# Redesigning a nanobody against a DUF6916 family protein

The target is a DUF6916 family protein from Longimicrobium sp.

Target sequence: MPRLGAEPGTYDDFTIDRFLPRVGEVFHVVGEASEPIAILLSEITRLASDDSPIRTRMPFSLVFHAPPGVRLEQQIYRVENPEMEPFDCFLVPIGPDPFGMRFEAVYT

Starting nanobody, numbered sequentially along the chain: QVQLVESGGGLVQAEGSLRLSCLVSGDIPALSSLGWYRQAPGKQREFVARILFNDKTTYADSVRGRFTISKDNSKKTLYLQMGSLQPEDTAVYYCRLSQDTDYWGQGTQVTVSS

A model of the two together, with the target as the first chain:
């Protein structure tokens, strides 16, 4: 998982608590097409069961859904949501389900 | 264009039950979420419950175990079954549809007397 710089909205500054209130909300991938691409935050998963003194945060993953046919490569994208500052997000396609395309972001 | 109309509010005694409905007019996108929020006088609007396109539900801690969110896609209706109601649940309850943009209903008043 690549790490982003220290600017506002950077990878190292995000905790699971920043995203928990956003479940079910739409985020927009910007700068990839003439219109922003809507992706819906559908799932957050804790990746550890305890508070380790070695980790700087509880690791977690996000799953976003997009309509069928939306194609995003495995790369860093600029992402926006009205309740958060814009941020760069490494999205990995993890295959579709019956509802659409799925993309994962992991924060460790 | 989407419109949301809440109903089912009213006055109820503490420990009572009430079911709210929200009728959605227009097309609901396949990737969307529906939810309930509430606002008591002088307070900020707060999240109550949410149900996603895949039927996953999330509840505020203050209502978990007492409230149940559900939907009927064929009737385009969102429900909130409220049980074990307390005076602090008194608020205007709003239905929300989240998709590319947010749609809100006008709200329905729930008043819980002691």
């Amino acid at each position: 998982m690549p790490r982003l710089g220290a600017e506002p909205g950077t990878y190292d500054d995000f905790t699971i608590d920043r995203f928990l209130p956003r479940v079910g909300e739409v985020f927009h991938v910007v700068g990839e097409a003439s219109e922003p691409i809507a992706i819906l935050l559908s799932e957050i998963t804790r990746l550890a069961s305890d508070d380790s003194p070695i980790r700087t945060r509880m690791p977690f993953s996000l799953v976003f859904h997009a309509p069928p046919g939306v194609r995003l490569e495995q790369q860093i994208y600029r992402v926006e949501n009205p309740e958060m500052e814009p941020f760069d997000c490494f999205l990995v396609p993890i295959g579709p389900d019956p509802f659409g395309m799925r993309f994962e972001a992991v924060y460790t | 264009q989407v419109q949301l109309v809440e109903s089912g509010g009213g006055l109820v005694q503490a420990e009572g039950s009430l079911r709210l409905s929200c009728l959605v007019s227009g097309d609901i996108p396949a990737l969307s979420s529906l939810g309930w929020y509430r606002q008591a006088p002088g307070k900020q609007r707060e999240f109550v419950a949410r149900i996603l396109f895949n039927d996953k539900t999330t509840y505020a801690d203050s209502v978990r175990g007492r409230f149940t969110i559900s939907k009927d896609n064929s009737k385009k209706t969102l429900y909130l079954q409220m049980g074990s109601l307390q005076p602090e649940d008194t608020a205007v309850y709003y239905c929300r549809l989240s998709q590319d943009t947010d749609y809100w209903g006008q709200g329905t008043q729930v008043t819980v007397s002691s």

All structures and binding outcomes here are computational predictions, and none has been measured.

## Trial 1: Arg50→Phe

The binder's Arg50, in CDR2, rests against the target's Val23 and hydrogen bonds to its backbone. One would expect the Arg50→Phe variant to bind more weakly than the baseline, the best design so far, which stays in place.

The ring contacts Val23 and Gly24 but cannot donate a hydrogen bond. That lost bond probably matters more than the added hydrophobic surface.

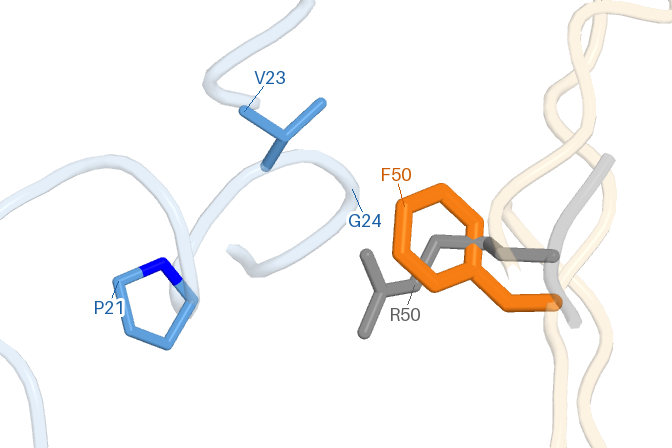
Arg50→Phe beside the target's Pro21, Val23 and Gly24, with the old side chain in gray, the new one in orange and target residues in blue. These views use one predicted model apiece and draw its polar contacts as dashes; the text counts only contacts that most of the models share.

## Trial 2: Leu31→Phe + Ser98→Tyr

Leu31 in CDR1 lies against the target's His65, Ala66 and Pro67, while Ser98 in CDR3 grazes Gly24. Modelling suggests far poorer binding, and both changes are dropped.

Phe31 keeps leucine's partners and adds Pro68 and Phe99, and Tyr98 meets Glu25. The extra contacts do not explain the decline, though either ring may be too bulky for its site.

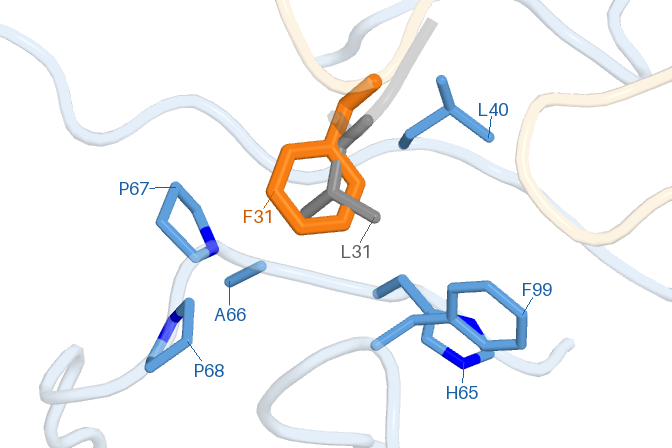
Leu31→Phe with the target's Leu40, His65, Ala66, Pro67, Pro68 and Phe99.

## Trial 3: Phe53→Glu + Asp100→Gly

Phe53 in CDR2 nestles among the target's Leu40, Ser42, His65 and Phe99. Asp100 in CDR3 only brushes Val26 and His28. With these changes included, the binder is predicted to fall far short of the baseline, so neither is kept.

No reliable bound arrangement emerges. Putting a charge on a largely hydrophobic patch is a likely cause, although glycine could also loosen CDR3.

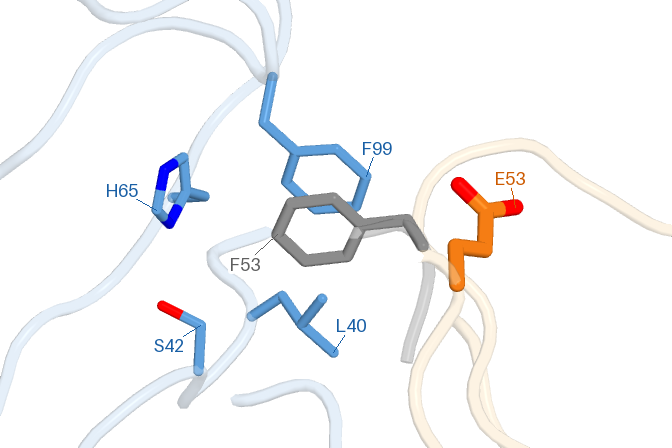
Phe53→Glu with the target's Leu40, Ser42, His65 and Phe99.

## Trial 4: Ser33→Asp + Arg96→Tyr

Ser33 in CDR1 sits against the target's Gly24 and hydrogen bonds to its backbone. Arg96 in CDR3 forms a salt bridge with Glu25. Grafting both changes onto the baseline greatly loosens its predicted grip, and they are discarded.

The variant cannot be placed on the target with confidence. Removing a positive charge and adding a negative one near Glu25 plausibly turns attraction into repulsion.

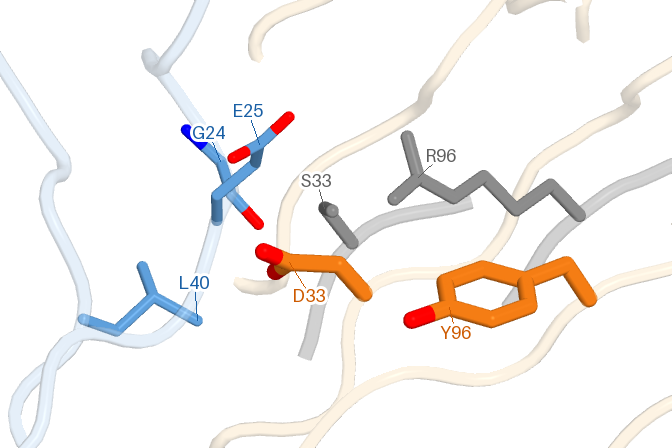
Ser33→Asp + Arg96→Tyr near the target's Gly24, Glu25 and Leu40.

## Trial 5: Leu31→Tyr + Phe53→Ser

Leu31 covers the target's His65 to Pro67, and Phe53 shares His65 while also reaching Leu40, Ser42 and Phe99. Should this pair be adopted, the target is expected to be held much more weakly, so the baseline stands.

The docking is uncertain. Serine is probably too small to cover the patch that Phe53 occupies, and tyrosine may crowd the neighboring site.

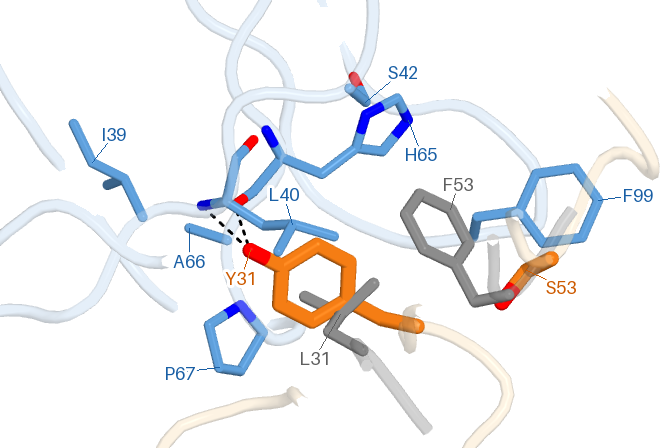
Leu31→Tyr + Phe53→Ser with the target's Leu40, Ser42, His65, Ala66, Pro67 and Phe99.

## Trial 6: Phe53→Ile + Lys56→Asn

Phe53 meets the target's Leu40, Ser42, His65 and Phe99, while Lys56 in CDR2 skims Ser42 and Glu43. The affinity forecast is a steep decline from the baseline, and the pair is set aside.

Again there is no dependable model of the complex. Isoleucine is hydrophobic, so the site may need the size and flat shape of a ring as well. Losing the lysine's charge near Glu43 could also contribute.

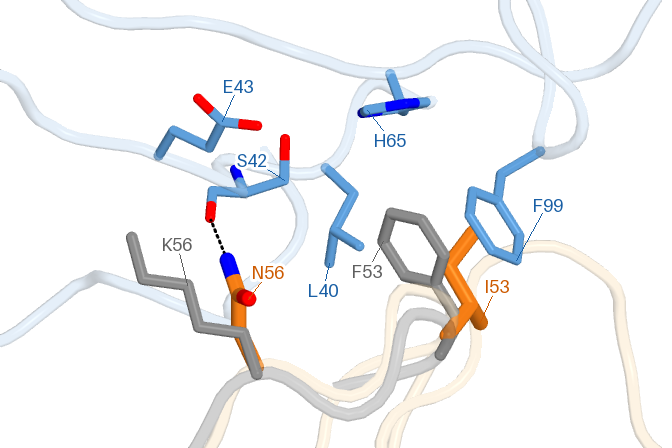
Phe53→Ile + Lys56→Asn with the target's Leu40, Ser42, Glu43, His65 and Phe99.

## Trial 7: Leu31→Ser + Ser32→Glu

In CDR1, Leu31 leans on the target's His65, Ala66 and Pro67, and Ser32 lightly touches Leu40. One would expect this variant to bind far more weakly than the baseline, and it goes no further.

Its position on the target is unresolved. Serine likely gives up leucine's hydrophobic contact, while glutamate brings a charge close to the nonpolar Leu40.

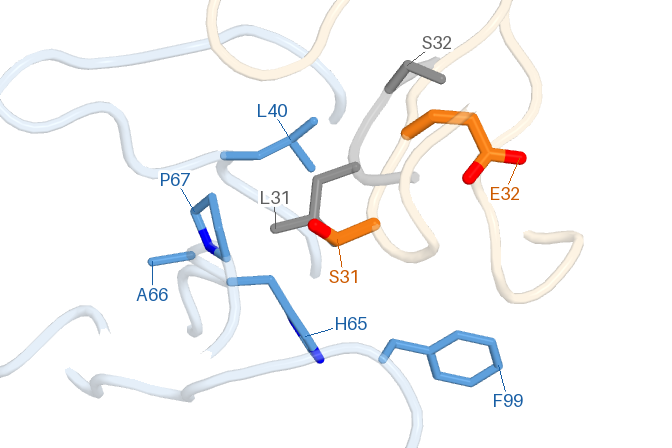
Leu31→Ser + Ser32→Glu with the target's Leu40, His65, Ala66, Pro67 and Phe99.

## Trial 8: Leu52→Lys + Asn54→Ile

In CDR2, Leu52 fits against the target's Val23, Gly24 and Ser42, and Asn54 contacts Phe99. The calculations suggest much poorer binding, so the baseline is retained.

No convincing complex forms in the model. Lysine may be costly to bury against Val23, and the branched isoleucine may distort the CDR2 turn that presents Phe53.

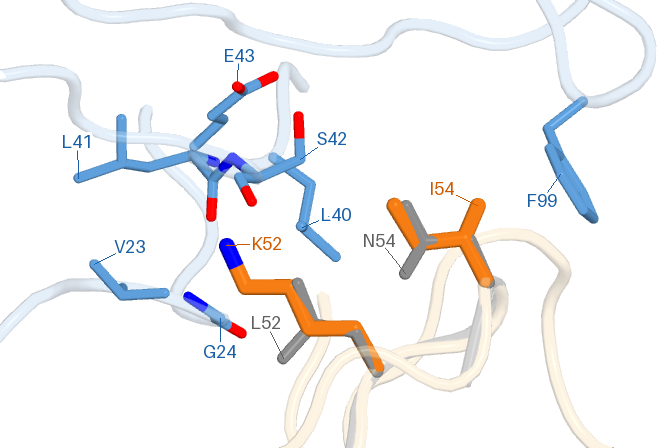
Leu52→Lys + Asn54→Ile, laid onto the earlier design's pose, with the target's Val23, Gly24, Leu40, Ser42 and Phe99.

## Trial 9: Ser98→Asp + Asp100→Tyr

Both CDR3 residues make only glancing contact, Ser98 with the target's Gly24 and Asp100 with Val26 and His28. With both changes included, the binder is predicted to underperform the baseline, and the pair is not carried forward.

Asp98 skirts Gly24, Glu25, Val26 and Leu40, while Tyr100 settles on Ala38. The binder's Arg50 takes over the Glu25 salt bridge from Arg96 and stops packing against Val23, and Asn54 loses the target's Phe99. Accommodating the tyrosine may shift the whole interface, but the two changes cannot be separated here.

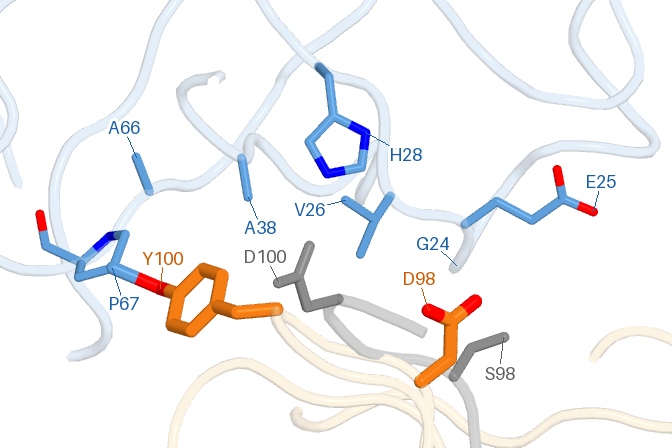
Ser98→Asp + Asp100→Tyr with the target's Gly24, Glu25, Val26, His28 and Ala38.

## Trial 10: Arg50→Ser + Arg96→Tyr

Arg50 hydrogen bonds to the backbone of the target's Val23, and Arg96 pairs with Glu25. Grafting these changes onto the baseline sharply weakens its modelled grip, so both arginines stay.

Ser50 and Tyr96 hardly reach Val23. In the binder's framework, Tyr37 gains hydrogen bonds to the target's Arg22 and the Pro21 backbone, and Phe47 meets Pro21. These apparently cannot replace the lost backbone bond and salt bridge.

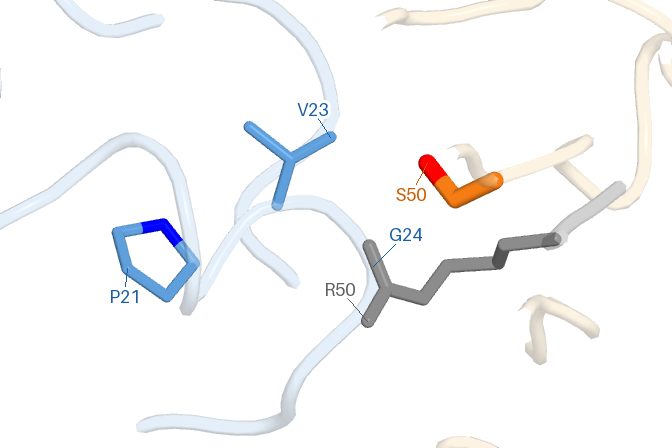
Arg50→Ser beside the target's Pro21, Val23 and Gly24.

## Trial 11: Asp100→Ser

Asp100 sits at the fringe of the interface, just reaching the target's Val26 and His28. Should serine be adopted, the target is predicted to be held about equally tightly, and the baseline keeps its aspartate.

Serine makes the same faint contacts. The negative charge therefore seems dispensable in this design, at least when another small polar residue takes its place.

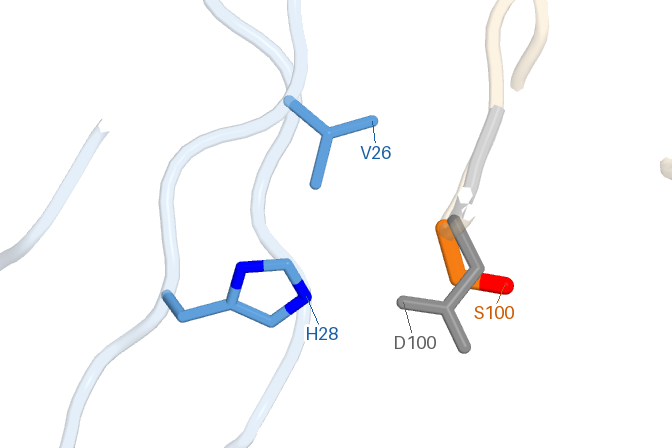
Asp100→Ser beside the target's Val26 and His28.

## Trial 12: Ala30→Gly + Thr58→Val

Neither Ala30 in CDR1 nor Thr58 in CDR2 has a lasting contact with the target. The affinity forecast is an improvement, and this variant becomes the baseline.

Gly30 stays clear of the target, but Val58 now rests on its Val23, as does the binder's Lys56. Arg50 gives up its packing against Val23 and replaces Arg96 in the Glu25 salt bridge, a swap also seen in trial 9 and so unlikely to explain the gain alone.

Valine is threonine with a methyl in place of the hydroxyl, which plausibly suits a nonpolar neighbor. Gly30 may also help by letting CDR1 adjust.

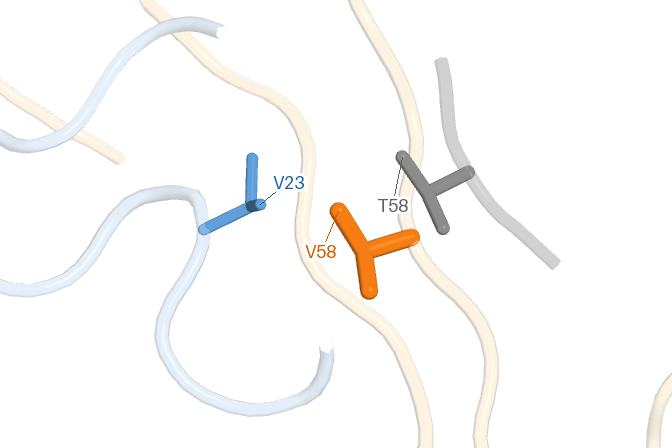
Thr58→Val beside the target's Val23.

## Trial 13: Leu52→Ile + Phe53→Asp

Leu52 contacts the target's Val23, Gly24 and Ser42, and Phe53 spans Leu40, Ser42, His65 and Phe99. One would expect this variant to bind much more weakly than the new baseline, so it is dropped.

Ile52 keeps leucine's partners, whereas Asp53 retains only Phe99. The binder's Leu31 also loses Ala66 and Pro67, and Asn54 loses Phe99. This pattern suggests that the ring at 53 helps seat its neighbors, although Ile52 is not tested alone.

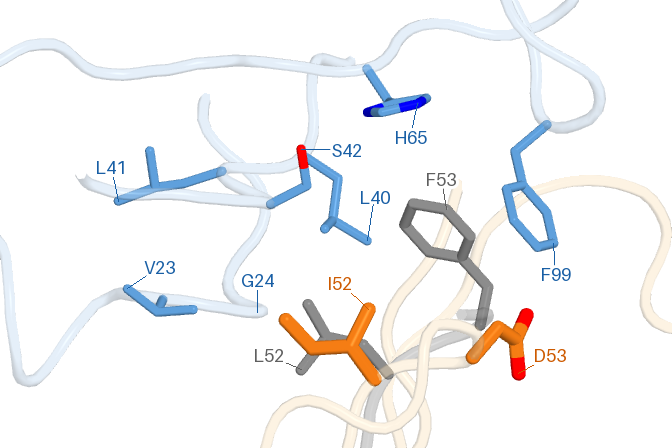
Leu52→Ile + Phe53→Asp with the target's Val23, Gly24, Leu40, Ser42, His65 and Phe99.

## Trial 14: Arg50→Gln + Phe53→Glu

Arg50 now hydrogen bonds to the target's Val23 backbone, lies against Gly24 and forms a salt bridge with Glu25. Phe53 still covers Leu40, Ser42, His65 and Phe99. Modelling suggests far poorer binding, and neither change survives.

No trustworthy binding mode appears. Glutamine cannot form the salt bridge and glutamate is ill suited to the hydrophobic patch, so two anchors are probably weakened at once.

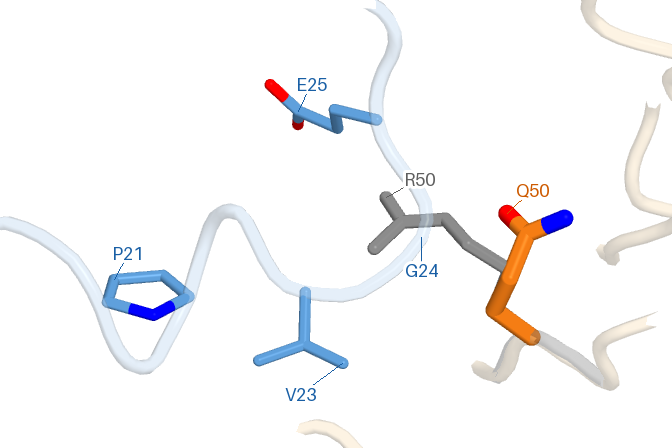
Arg50→Gln, laid onto the earlier design's pose, with the target's Pro21, Val23, Gly24 and Glu25.

## Trial 15: Ser33→Ile

Ser33 tucks against the target's Gly24, hydrogen bonded to its backbone. With isoleucine here, the binder is predicted to trail the baseline by a wide margin, so serine stays.

Ile33 touches Gly24 and Leu40, but the hydrogen bond is gone. This lone change suggests that a small hydroxyl-bearing side chain suits the exposed backbone much better than hydrophobic bulk does.

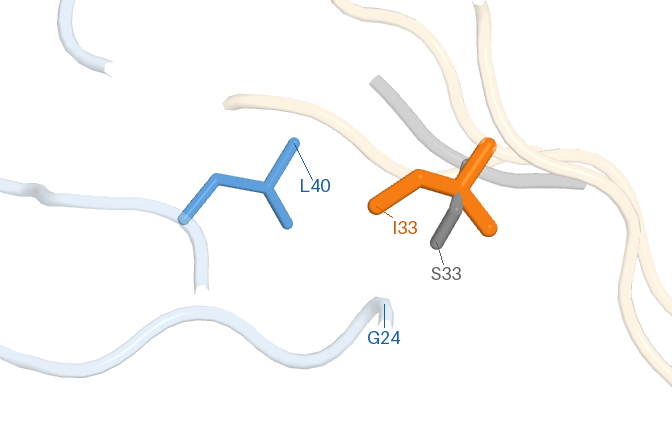
Ser33→Ile beside the target's Gly24 and Leu40.

## Trial 16: Asp102→Pro

Asp102 in CDR3 makes no persistent contact with the target. Grafting proline into this position improves the predicted grip, and the variant becomes the baseline.

Pro102 also stays off the target, so its contacts do not explain the gain. Removing a negative charge or altering the loop's shape might be responsible.

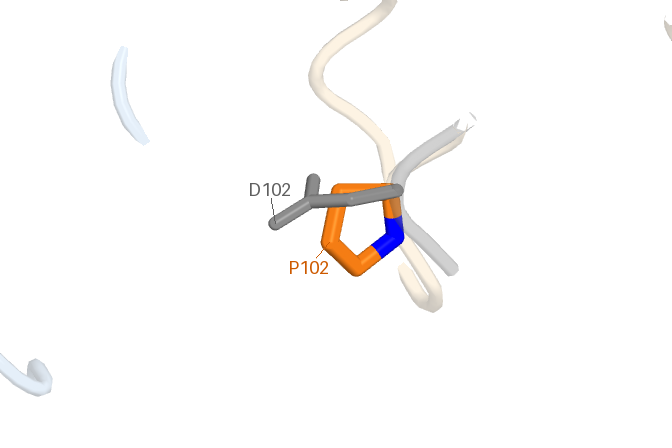
Asp102→Pro, with no target residue close enough to be drawn.

## Trial 17: Ser98→Asp + Pro102→Ile

Ser98 brushes the target's Gly24, Glu25 and Val26, while Pro102 has no steady partner. Should both changes be adopted, the target is expected to be held more tightly, and they join the baseline.

Asp98 lies against Glu25 and Val26 and hydrogen bonds to the Val26 backbone. Ile102 reaches Val26 and Pro82, and the binder's Asp100 now hydrogen bonds to the target's His28 through backbone, replacing a side-chain bond.

CDR3 seems to gain by combining backbone bonds with hydrophobic contact. Asp98 also appears in the predicted decline of trial 9, so any benefit from it likely depends on its surroundings.

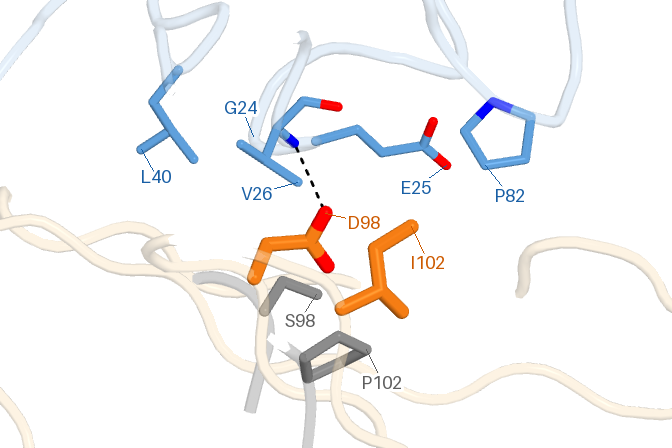
Ser98→Asp + Pro102→Ile with the target's Gly24, Glu25, Val26, Leu40 and Pro82.

## The best design

The best design carries Ala30→Gly + Thr58→Val + Ser98→Asp + Asp102→Ile. It is predicted to bind far better than the starting nanobody, with a confidently modelled interface.

Final sequence: QVQLVESGGGLVQAEGSLRLSCLVSGDIPGLSSLGWYRQAPGKQREFVARILFNDKTVYADSVRGRFTISKDNSKKTLYLQMGSLQPEDTAVYYCRLDQDTIYWGQGTQVTVSS

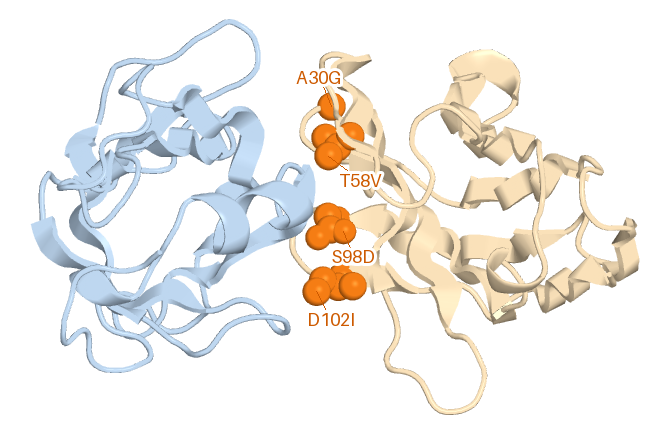
The whole final complex, with the target in pale blue, the binder in pale orange and side chains that differ from the start as orange spheres.

## What this target wants from a binder

Along the target's Pro21 to His28, the predictions favor hydrogen bonds to the backbone and positive charge near Glu25. The binder's Ser33 bonds to Gly24, and Arg50 bonds to Pro21 and Val23. Both Arg50 and Arg96 form salt bridges with Glu25, supported by a hydrogen bond from Tyr37. In CDR3, Asp98 and Asp100 extend the bonding to Val26 and His28.

Around this stretch, they favor nonpolar side chains: the binder's Leu52 and Val58 at Val23, Phe47 at Pro21, and Ile102 at Val26 and Pro82.

On the patch around the target's Leu40, His65, Pro67 and Phe99, they favor an aromatic ring at binder position 53 and a medium-sized hydrophobic residue at 31. Every variant replacing Phe53 or Leu31 is predicted to bind far more weakly, though each also carries a second change.

The predictions argue against charged or small residues at 53, bulk or negative charge at 33, and removal of the arginines that face Glu25. Above all, they discourage trading a hydrogen bond to the target's backbone for extra hydrophobic contact.